Designing a nanobody against a Knr4/Smi1-like protein

The target was a Knr4/Smi1-like domain-containing protein from Actinomycetes: MDPMDTERADPADLDTLRAAFPPELRRPPLGWEAVHAFESEQGVVLPEPYRTMVAEICDGSGEGPADVDGLIPLERLPADWGPDTGQRAPAKPFPLTEAWVWEDDPRPYEELEPLIDEVGNDGSIVLGTDGCGLYWHLVVTGAQRGRIWAVSDVGAAPAEEEPGFADWVAHWAKSR

The starting nanobody, numbered sequentially like the target, was: EVQLVESGGGLVQAGGSLRLSCVASGIDSGFLAAAWYRQPPGNERDWVATIPFRKTKYADSVKGRFTVSRDNAKNTLYLQMNSLEPEDTATYYCWDGLRRIWGQGTLVTVSS

Predicted structure:
């Protein structure tokens, strides 16, 4: 049995998510049938507790840790997502394990461009945007699976203090 | 601990120029996304400009007059303000999108 197939949401994390998103903020949950269909189609298993939240609690929200329009539904991209940034590939491993500011990288841009595209498209789903070209990703495949990453036109870095989805949501909920 | 410190504000005649700086301390990754905001006296904080390099955007009121830039080797953001107008009078703040923190602000006063 694949370890990801046996992953279960911590009940405390689910309580945190329910508290952070009162019913008026919740978009309708997707349901398990649709989550399984997405996972089968994309070749991934979504990390907990995000997986159970989308299936049972809400699929996106009116407010959230992403400043513009909260969390987006699982199958959507932000409205300002770049039209020619390459193909989304959640099943390919997310390529980073540490922060990378490629604007400061001395290599020729032609060497960097494919790697930058992989950071934007491989191994993650997009949870939302703060506007201004900053996107929040949840890593679903690879060594950083379950981590929250900020990705922009100039670089990518893991969420600073709150590495997992539940912690990232909780930090936002406390600070609002 | 991460802190942002703006500088370069002051009193300037209409038509003049100023360059604001925002220096970040305690960061390892540089700025991934950042913005300048301003708060005119007695008003709410307004967005001025956002910098990631491919999607740098400006408020309509400052387009063509203001330019943002970044020097991540120095952990510094800049706002070059040209052709200043009295309506540009405000306290200017920088904002770090990754860390979601504000600086303390620097006052710009543009006199007629």
């Amino acid at each position: 049995m694949d370890p990801m197939d046996t992953e279960r949401a911590d009940p405390a994390d689910l309580d945190t998510l329910r508290a952070a998103f009162p019913p008026e903020l919740r978009r309708p949950p997707l349901g398990w049938e649709a989550v399984h269909a997405f996972e089968s189609e994309q070749g991934v298993v979504l990390p907990e507790p995000y997986r159970t939240m989308v299936a049972e609690i809400c699929d996106g929200s009116g407010e959230g840790p992403a400043d513009v329009d909260g969390l987006i539904p699982l199958e959507r991209l932000p409205a300002d997502w770049g039209p020619d940034t390459g193909q989304r590939a959640p099943a390919k491993p997310f390529p980073l394990t540490e922060a990378w500011v490629w604007e400061d990288d001395p290599r020729p841009y032609e060497e960097l461009e494919p790697l930058i595209d992989e950071v934007g498209n491989d191994g993650s789903i997009v949870l939302g945007t703060d506007g201004c070209g900053l996107y929040w990703h949840l890593v679903v495949t690879g060594a950083q699976r379950g981590r929250i990453w900020a990705v922009s036109d100039v670089g990518a870095a893991p969420a600073e203090e709150e590495p997992g989805f539940a912690d990232w949501v909780a930090h936002w909920a406390k600070s609002r | 601990e991460v802190q942002l410190v703006e500088s370069g504000g002051g009193l300037v005649q209409a038509g003049g120029s100023l360059r604001l700086s925002c220096v970040a301390s305690g960061i390892d990754s540089g700025f991934l996304a950042a913005a300048w905001y301003r708060q005119p006296p007695g008003n709410e904080r307004d967005w001025v400009a956002t910098i990631p390099f491919r999607k740098t955007k400006y408020a309509d009121s400052v387009k063509g007059r203001f330019t943002v830039s970044r020097d991540n080797a120095k952990n510094t953001l800049y706002l070059q303000m040209n052709s200043l107008e009295p309506e540009d009078t405000a306290t200017y703040y920088c904002w770090d999108g990754l860390r979601r923190i504000w600086g303390q602000g620097t006052l710009v006063t543009v006199s007629s």

All structures and binding changes here were computed, and none was observed experimentally.

1. The binder was altered by G30A+G97A, and its predicted grip stayed about the same. In CDR1, A30 grazed the target's V101, where glycine had made no steady contact. In CDR3, A97 rested against the target's L134. Meanwhile, binder residues P52 and K55 each lost a contact with the target's D153, perhaps cancelling those small gains. The starting design remained the reference.

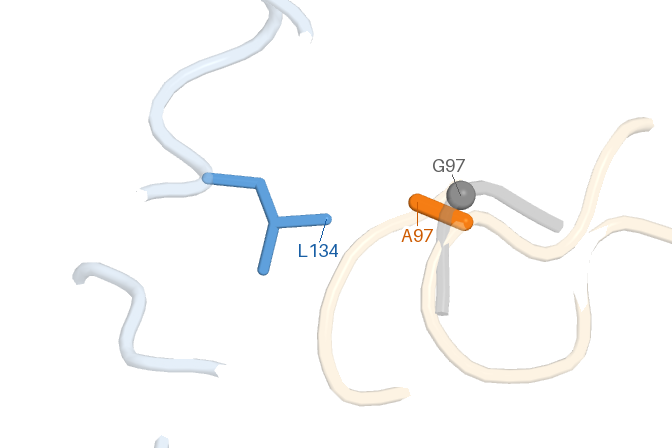
G97A beside the target's L134, with the old side chain in gray, the new one in orange and target residues in blue. In every panel, a dashed line is a polar contact in that particular model; the text follows the consensus of the predictions, so the two can differ.

2. With S29A+P52A applied, predicted binding weakened. S29 in CDR1 had only brushed the target, while P52 in CDR2 had lain against the target's G133 and D153. The variant could not be placed reliably, so contacts could not show which mutation was responsible. Neither was kept.

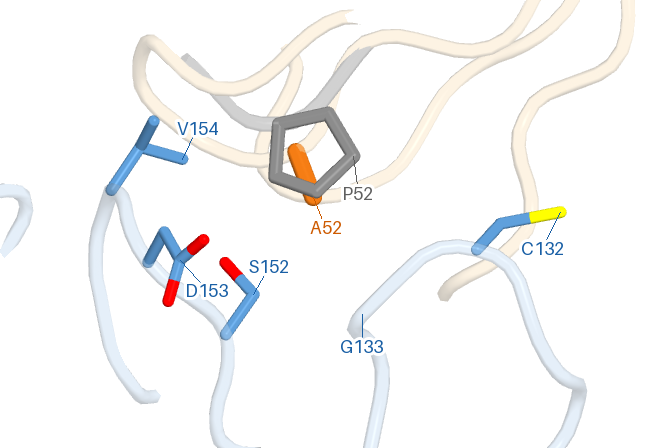
P52A near the target's G133 and D153, with the variant laid onto the earlier pose.

3. Once L98D+R99P was made, the binder was expected to bind worse, and its position became uncertain. Aspartate put a charge beside a largely nonpolar target patch around W136, A150 and A157, while proline removed R99's salt bridge to the target's E160. Either could have hurt, and both were dropped.

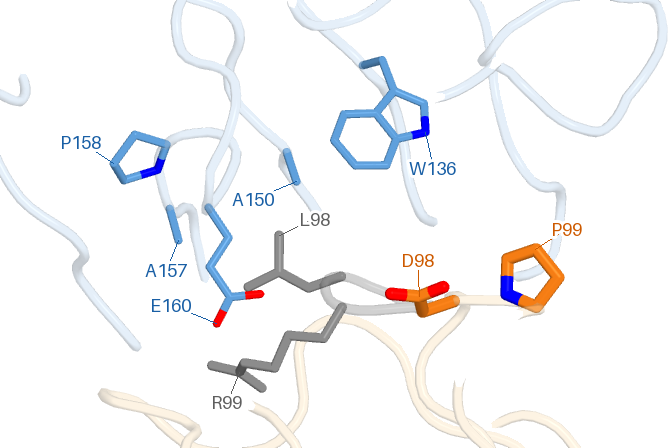
L98D+R99P near the target's W136, A150, A157 and E160, with the variant laid onto the earlier pose.

4. Checked in silico, F53G looked like an upgrade. This CDR2 phenylalanine had made only glancing contact with the target's E103, D153 and V154, and glycine still skimmed E103 and V154. Neighboring P52 lost its packing against D153. The contacts did not explain the gain, though a more flexible loop might have helped. This variant became the reference.

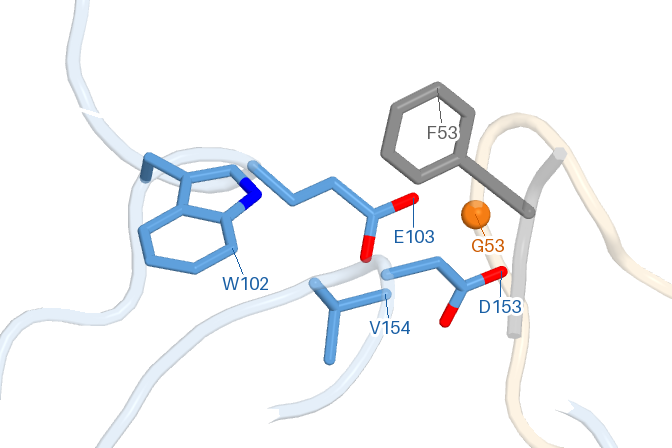
F53G near the target's E103, D153 and V154.

5. Predicted affinity decreased following L98Y+R99A. Where leucine had made light contact, tyrosine settled against the target's A150 and A157 and hydrogen-bonded to the backbone of P158. The binder's R54 also gained a salt bridge to the target's E103. But alanine at 99 could not replace arginine's salt bridge to E160, a loss that may have outweighed the gains. The reference stood.

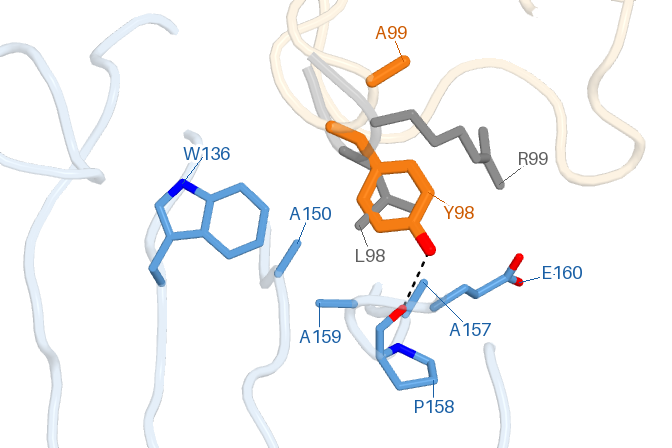
L98Y+R99A near the target's A150, A157, P158 and E160.

6. For G97A+L98Y, the computed verdict was an improved binder. Y98 lay against the target's W136, A150, A157 and E160 and again hydrogen-bonded to P158's backbone, while A97 touched the target only lightly. The binder's R54 gained a backbone hydrogen bond to D153, and its R100 lost packing against W136. Tyrosine's broad ring and polar tip seemed to suit the patch, this time with R99 intact, although A97 may have contributed. Both mutations entered the reference.

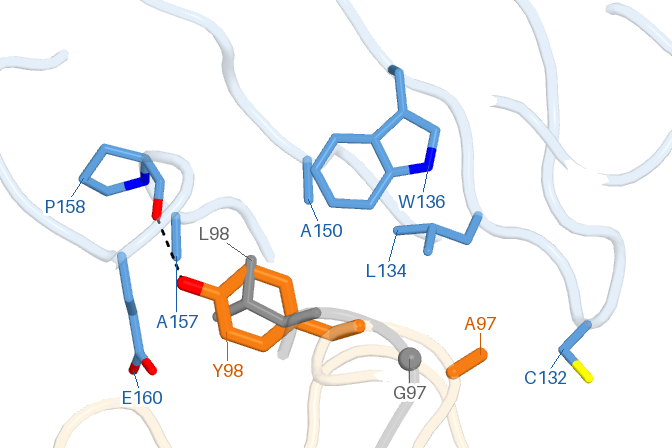
G97A+L98Y near the target's L134, W136, A150, A157, P158 and E160.

7. A33G+Y98D loosened the modelled grip drastically, leaving no trustworthy pose. Glycine removed the methyl group with which A33, in CDR1, had met the target's L134. Aspartate replaced the well-seated ring at 98 with a short, charged side chain, probably costly to bury there. The two effects could not be separated, and the variant was discarded.

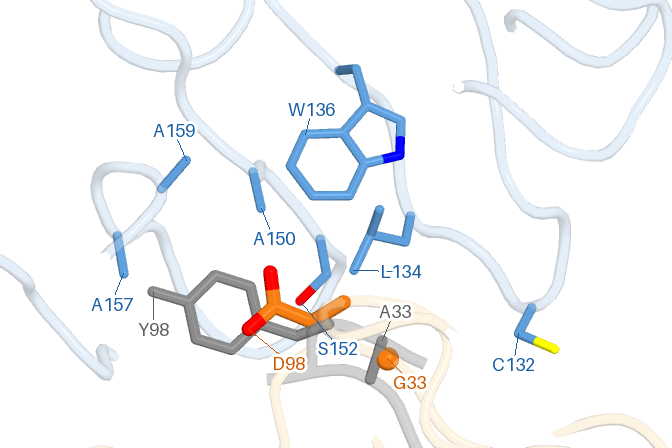
A33G+Y98D near the target's L134, W136, A150 and A157.

8. Under Y98L+R99A, the predicted interaction weakened. Leucine kept the packing against the target's W136 but gave up tyrosine's other contacts, including the hydrogen bond. Position 99 again lost its salt bridge to the target's E160. The binder's R100 regained contact with W136, apparently too little to compensate, so the reference was unchanged.

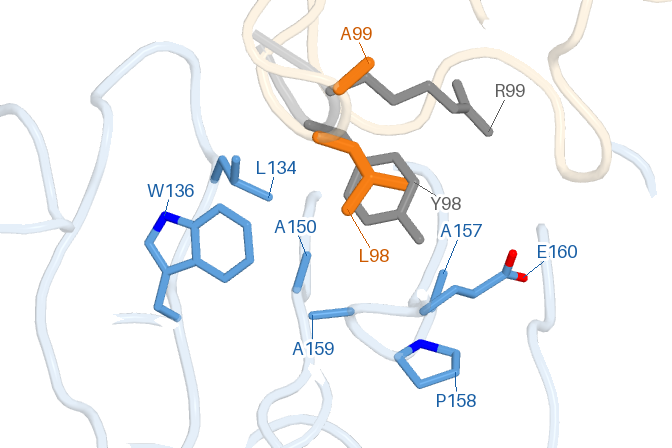
Y98L+R99A near the target's W136, A150, A157, P158 and E160.

9. With Y98W alone, the binder was predicted to bind worse. Tryptophan still met the target's A150 and A157 and hydrogen-bonded to P158's backbone, but it no longer packed against W136 or E160. The patch seemed to need a particular shape, which a larger aromatic ring did not supply. Tyrosine stayed.

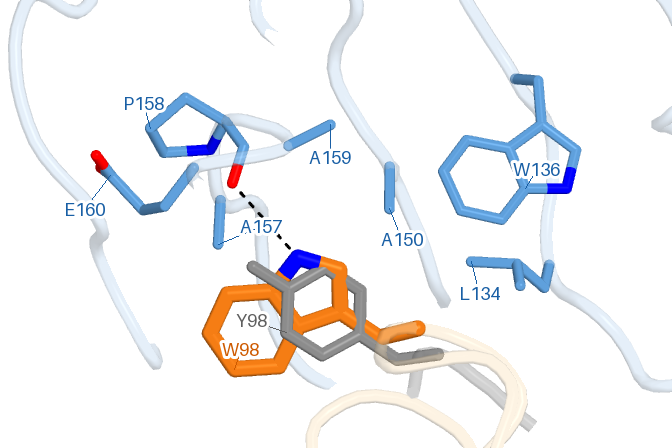
Y98W near the target's W136, A150, A157, P158 and E160.

10. In silico, L32T looked like a major downgrade, with no dependable placement on the target. L32 in CDR1 had made a backbone hydrogen bond to the target's S152 and covered G155, A156 and A157. Threonine is shorter, more polar and branched close to the backbone, so it probably could not fill the same space. Leucine was retained.

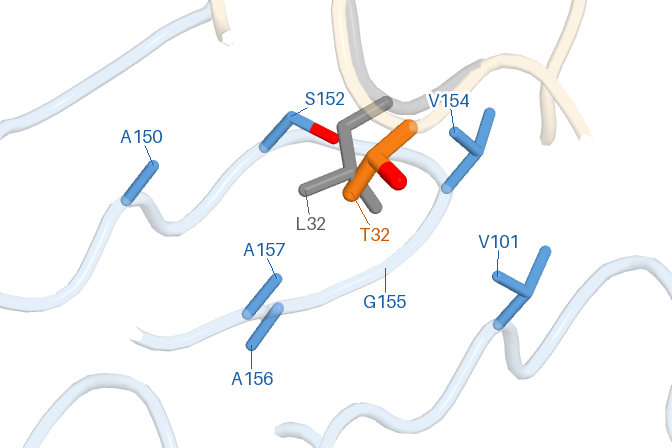
L32T near the target's S152, G155, A156 and A157.

11. Computed affinity fell sharply after L32V+G53E, and the pose was again unresolved. Valine is nonpolar but shares threonine's short, branched shape, which suggested that position 32 needed leucine's reach. However, glutamate at 53 also brought a negative charge near the target's acidic E103 and D153, so the cause remained ambiguous. Neither mutation was carried forward.

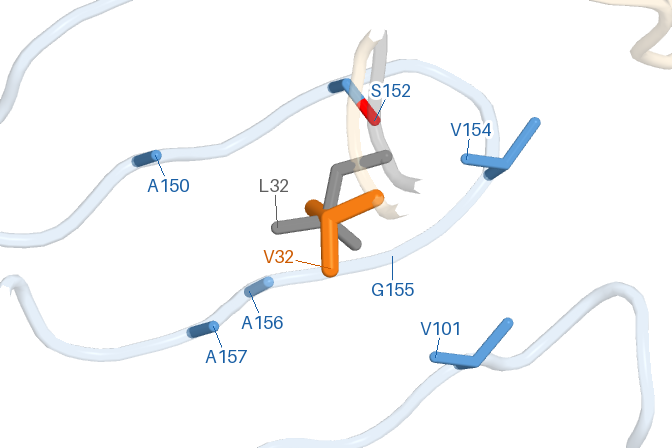
L32V near the target's S152, G155, A156 and A157.

12. The prediction for A33I was a severely impaired binder, with no convincing bound arrangement. Alanine had sat against the target's L134, and isoleucine's extra bulk may have crowded that contact. Together with the earlier variant containing glycine here, this hinted at a snug space suited to a methyl group. A33 stayed.

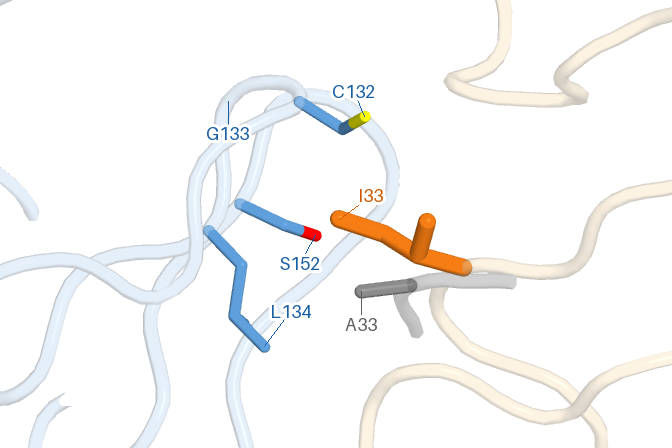
A33I near the target's C132, L134 and S152.

13. Introducing S29T+Y98I loosened the predicted grip. Like serine, T29 only skimmed the target's A99 and V101. Isoleucine at 98 kept just the packing against the target's A150 and lost the hydrogen bond. Elsewhere, the binder's L32 gained contact with V101, while its R100 lost a salt bridge to D130. Losing tyrosine seemed the likelier cause, and the reference held.

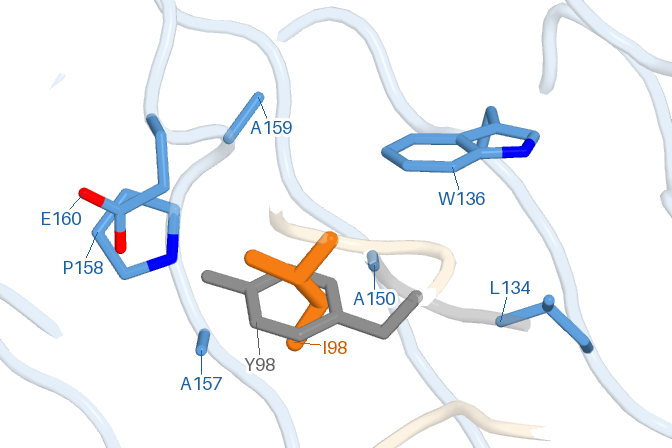
Y98I near the target's W136, A150, A157, P158 and E160.

14. When S29V+G30P was applied, modelled binding strengthened. V29 nestled against the target's A99 and A157, which serine had hardly reached, and P30 met the target's V101, where glycine had no lasting contact. Both put nonpolar side chains on nonpolar surface, and proline may also have steadied CDR1. The gain came even though the binder's R99 lost its salt bridge to E160. The pair joined the reference.

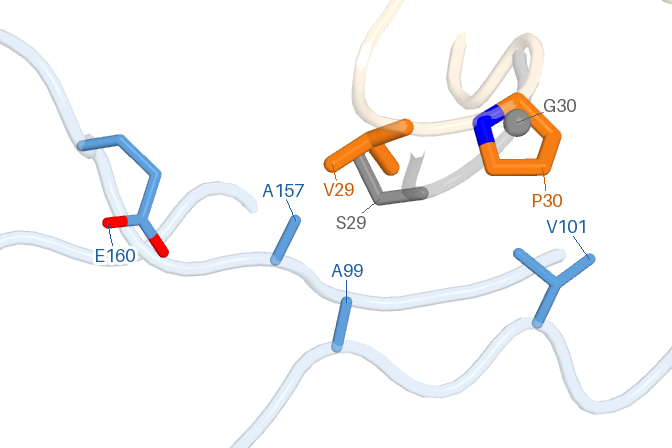
S29V+G30P near the target's A99, V101 and A157.

15. With P52G+K55N, the binder was expected to bind better. Both new CDR2 residues touched the target only lightly, and position 55 lost its packing and backbone hydrogen bond with the target's D153. The binder's G53 formed a backbone hydrogen bond to D153 instead, framework residue R70 gained a salt bridge to E103, and L32 traded the target's A156 for V154. Binder residues R54 and N72 lost contacts with Y109 and D104, respectively. A resettling of the loop could explain the gain, though neither mutation was tested alone. Both were kept.

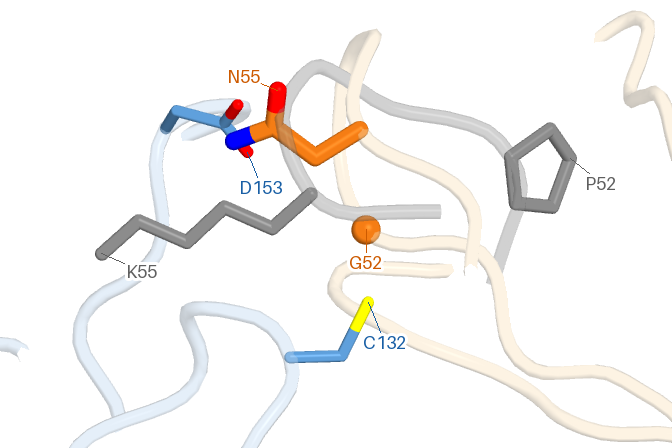
P52G+K55N near the target's C132 and D153, with the old binder laid onto the new pose.

The best design overall carried S29V+G30P+P52G+F53G+K55N+G97A+L98Y. It had a confidently modelled interface and was predicted to bind far better than the start.

Its sequence was: EVQLVESGGGLVQAGGSLRLSCVASGIDVPFLAAAWYRQPPGNERDWVATIGGRNTKYADSVKGRFTVSRDNAKNTLYLQMNSLEPEDTATYYCWDAYRRIWGQGTLVTVSS

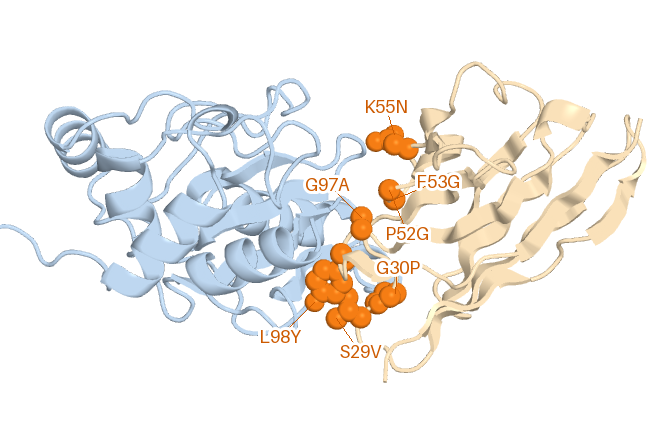
The whole final complex, with the target in pale blue, the binder in pale orange and side chains that differ from the start as orange spheres.

The predictions favored a closely shaped, mostly nonpolar fit to this target. The clearest preferences were at three binder positions: leucine at 32, bonded through its backbone to the target's S152 and packed against V154 and G155; alanine at 33, against L134; and tyrosine at 98, spanning A150, A157 and E160 while hydrogen-bonding to P158's backbone. Valine at 29 and proline at 30, favored as a pair, extended the nonpolar contact to the target's A157 and V101.

In CDR2, the predictions favored glycine at 53, whose backbone ultimately bonded to the target's D153, along with the G52 and N55 pair. The binder's T50 rested on the target's C132. Binder arginines 70, 99 and 100 met the target's E103, E160 and E162, respectively. Keeping R99 looked prudent, although it was never changed alone and one improved variant lacked its salt bridge.

The changes to avoid, by these predictions, were short, branched side chains at 32, added bulk at 33 and swapping out tyrosine at 98, even for tryptophan. Acidic residues at 53 or 98 and glycine at 33 also looked risky, though each appeared only alongside another mutation.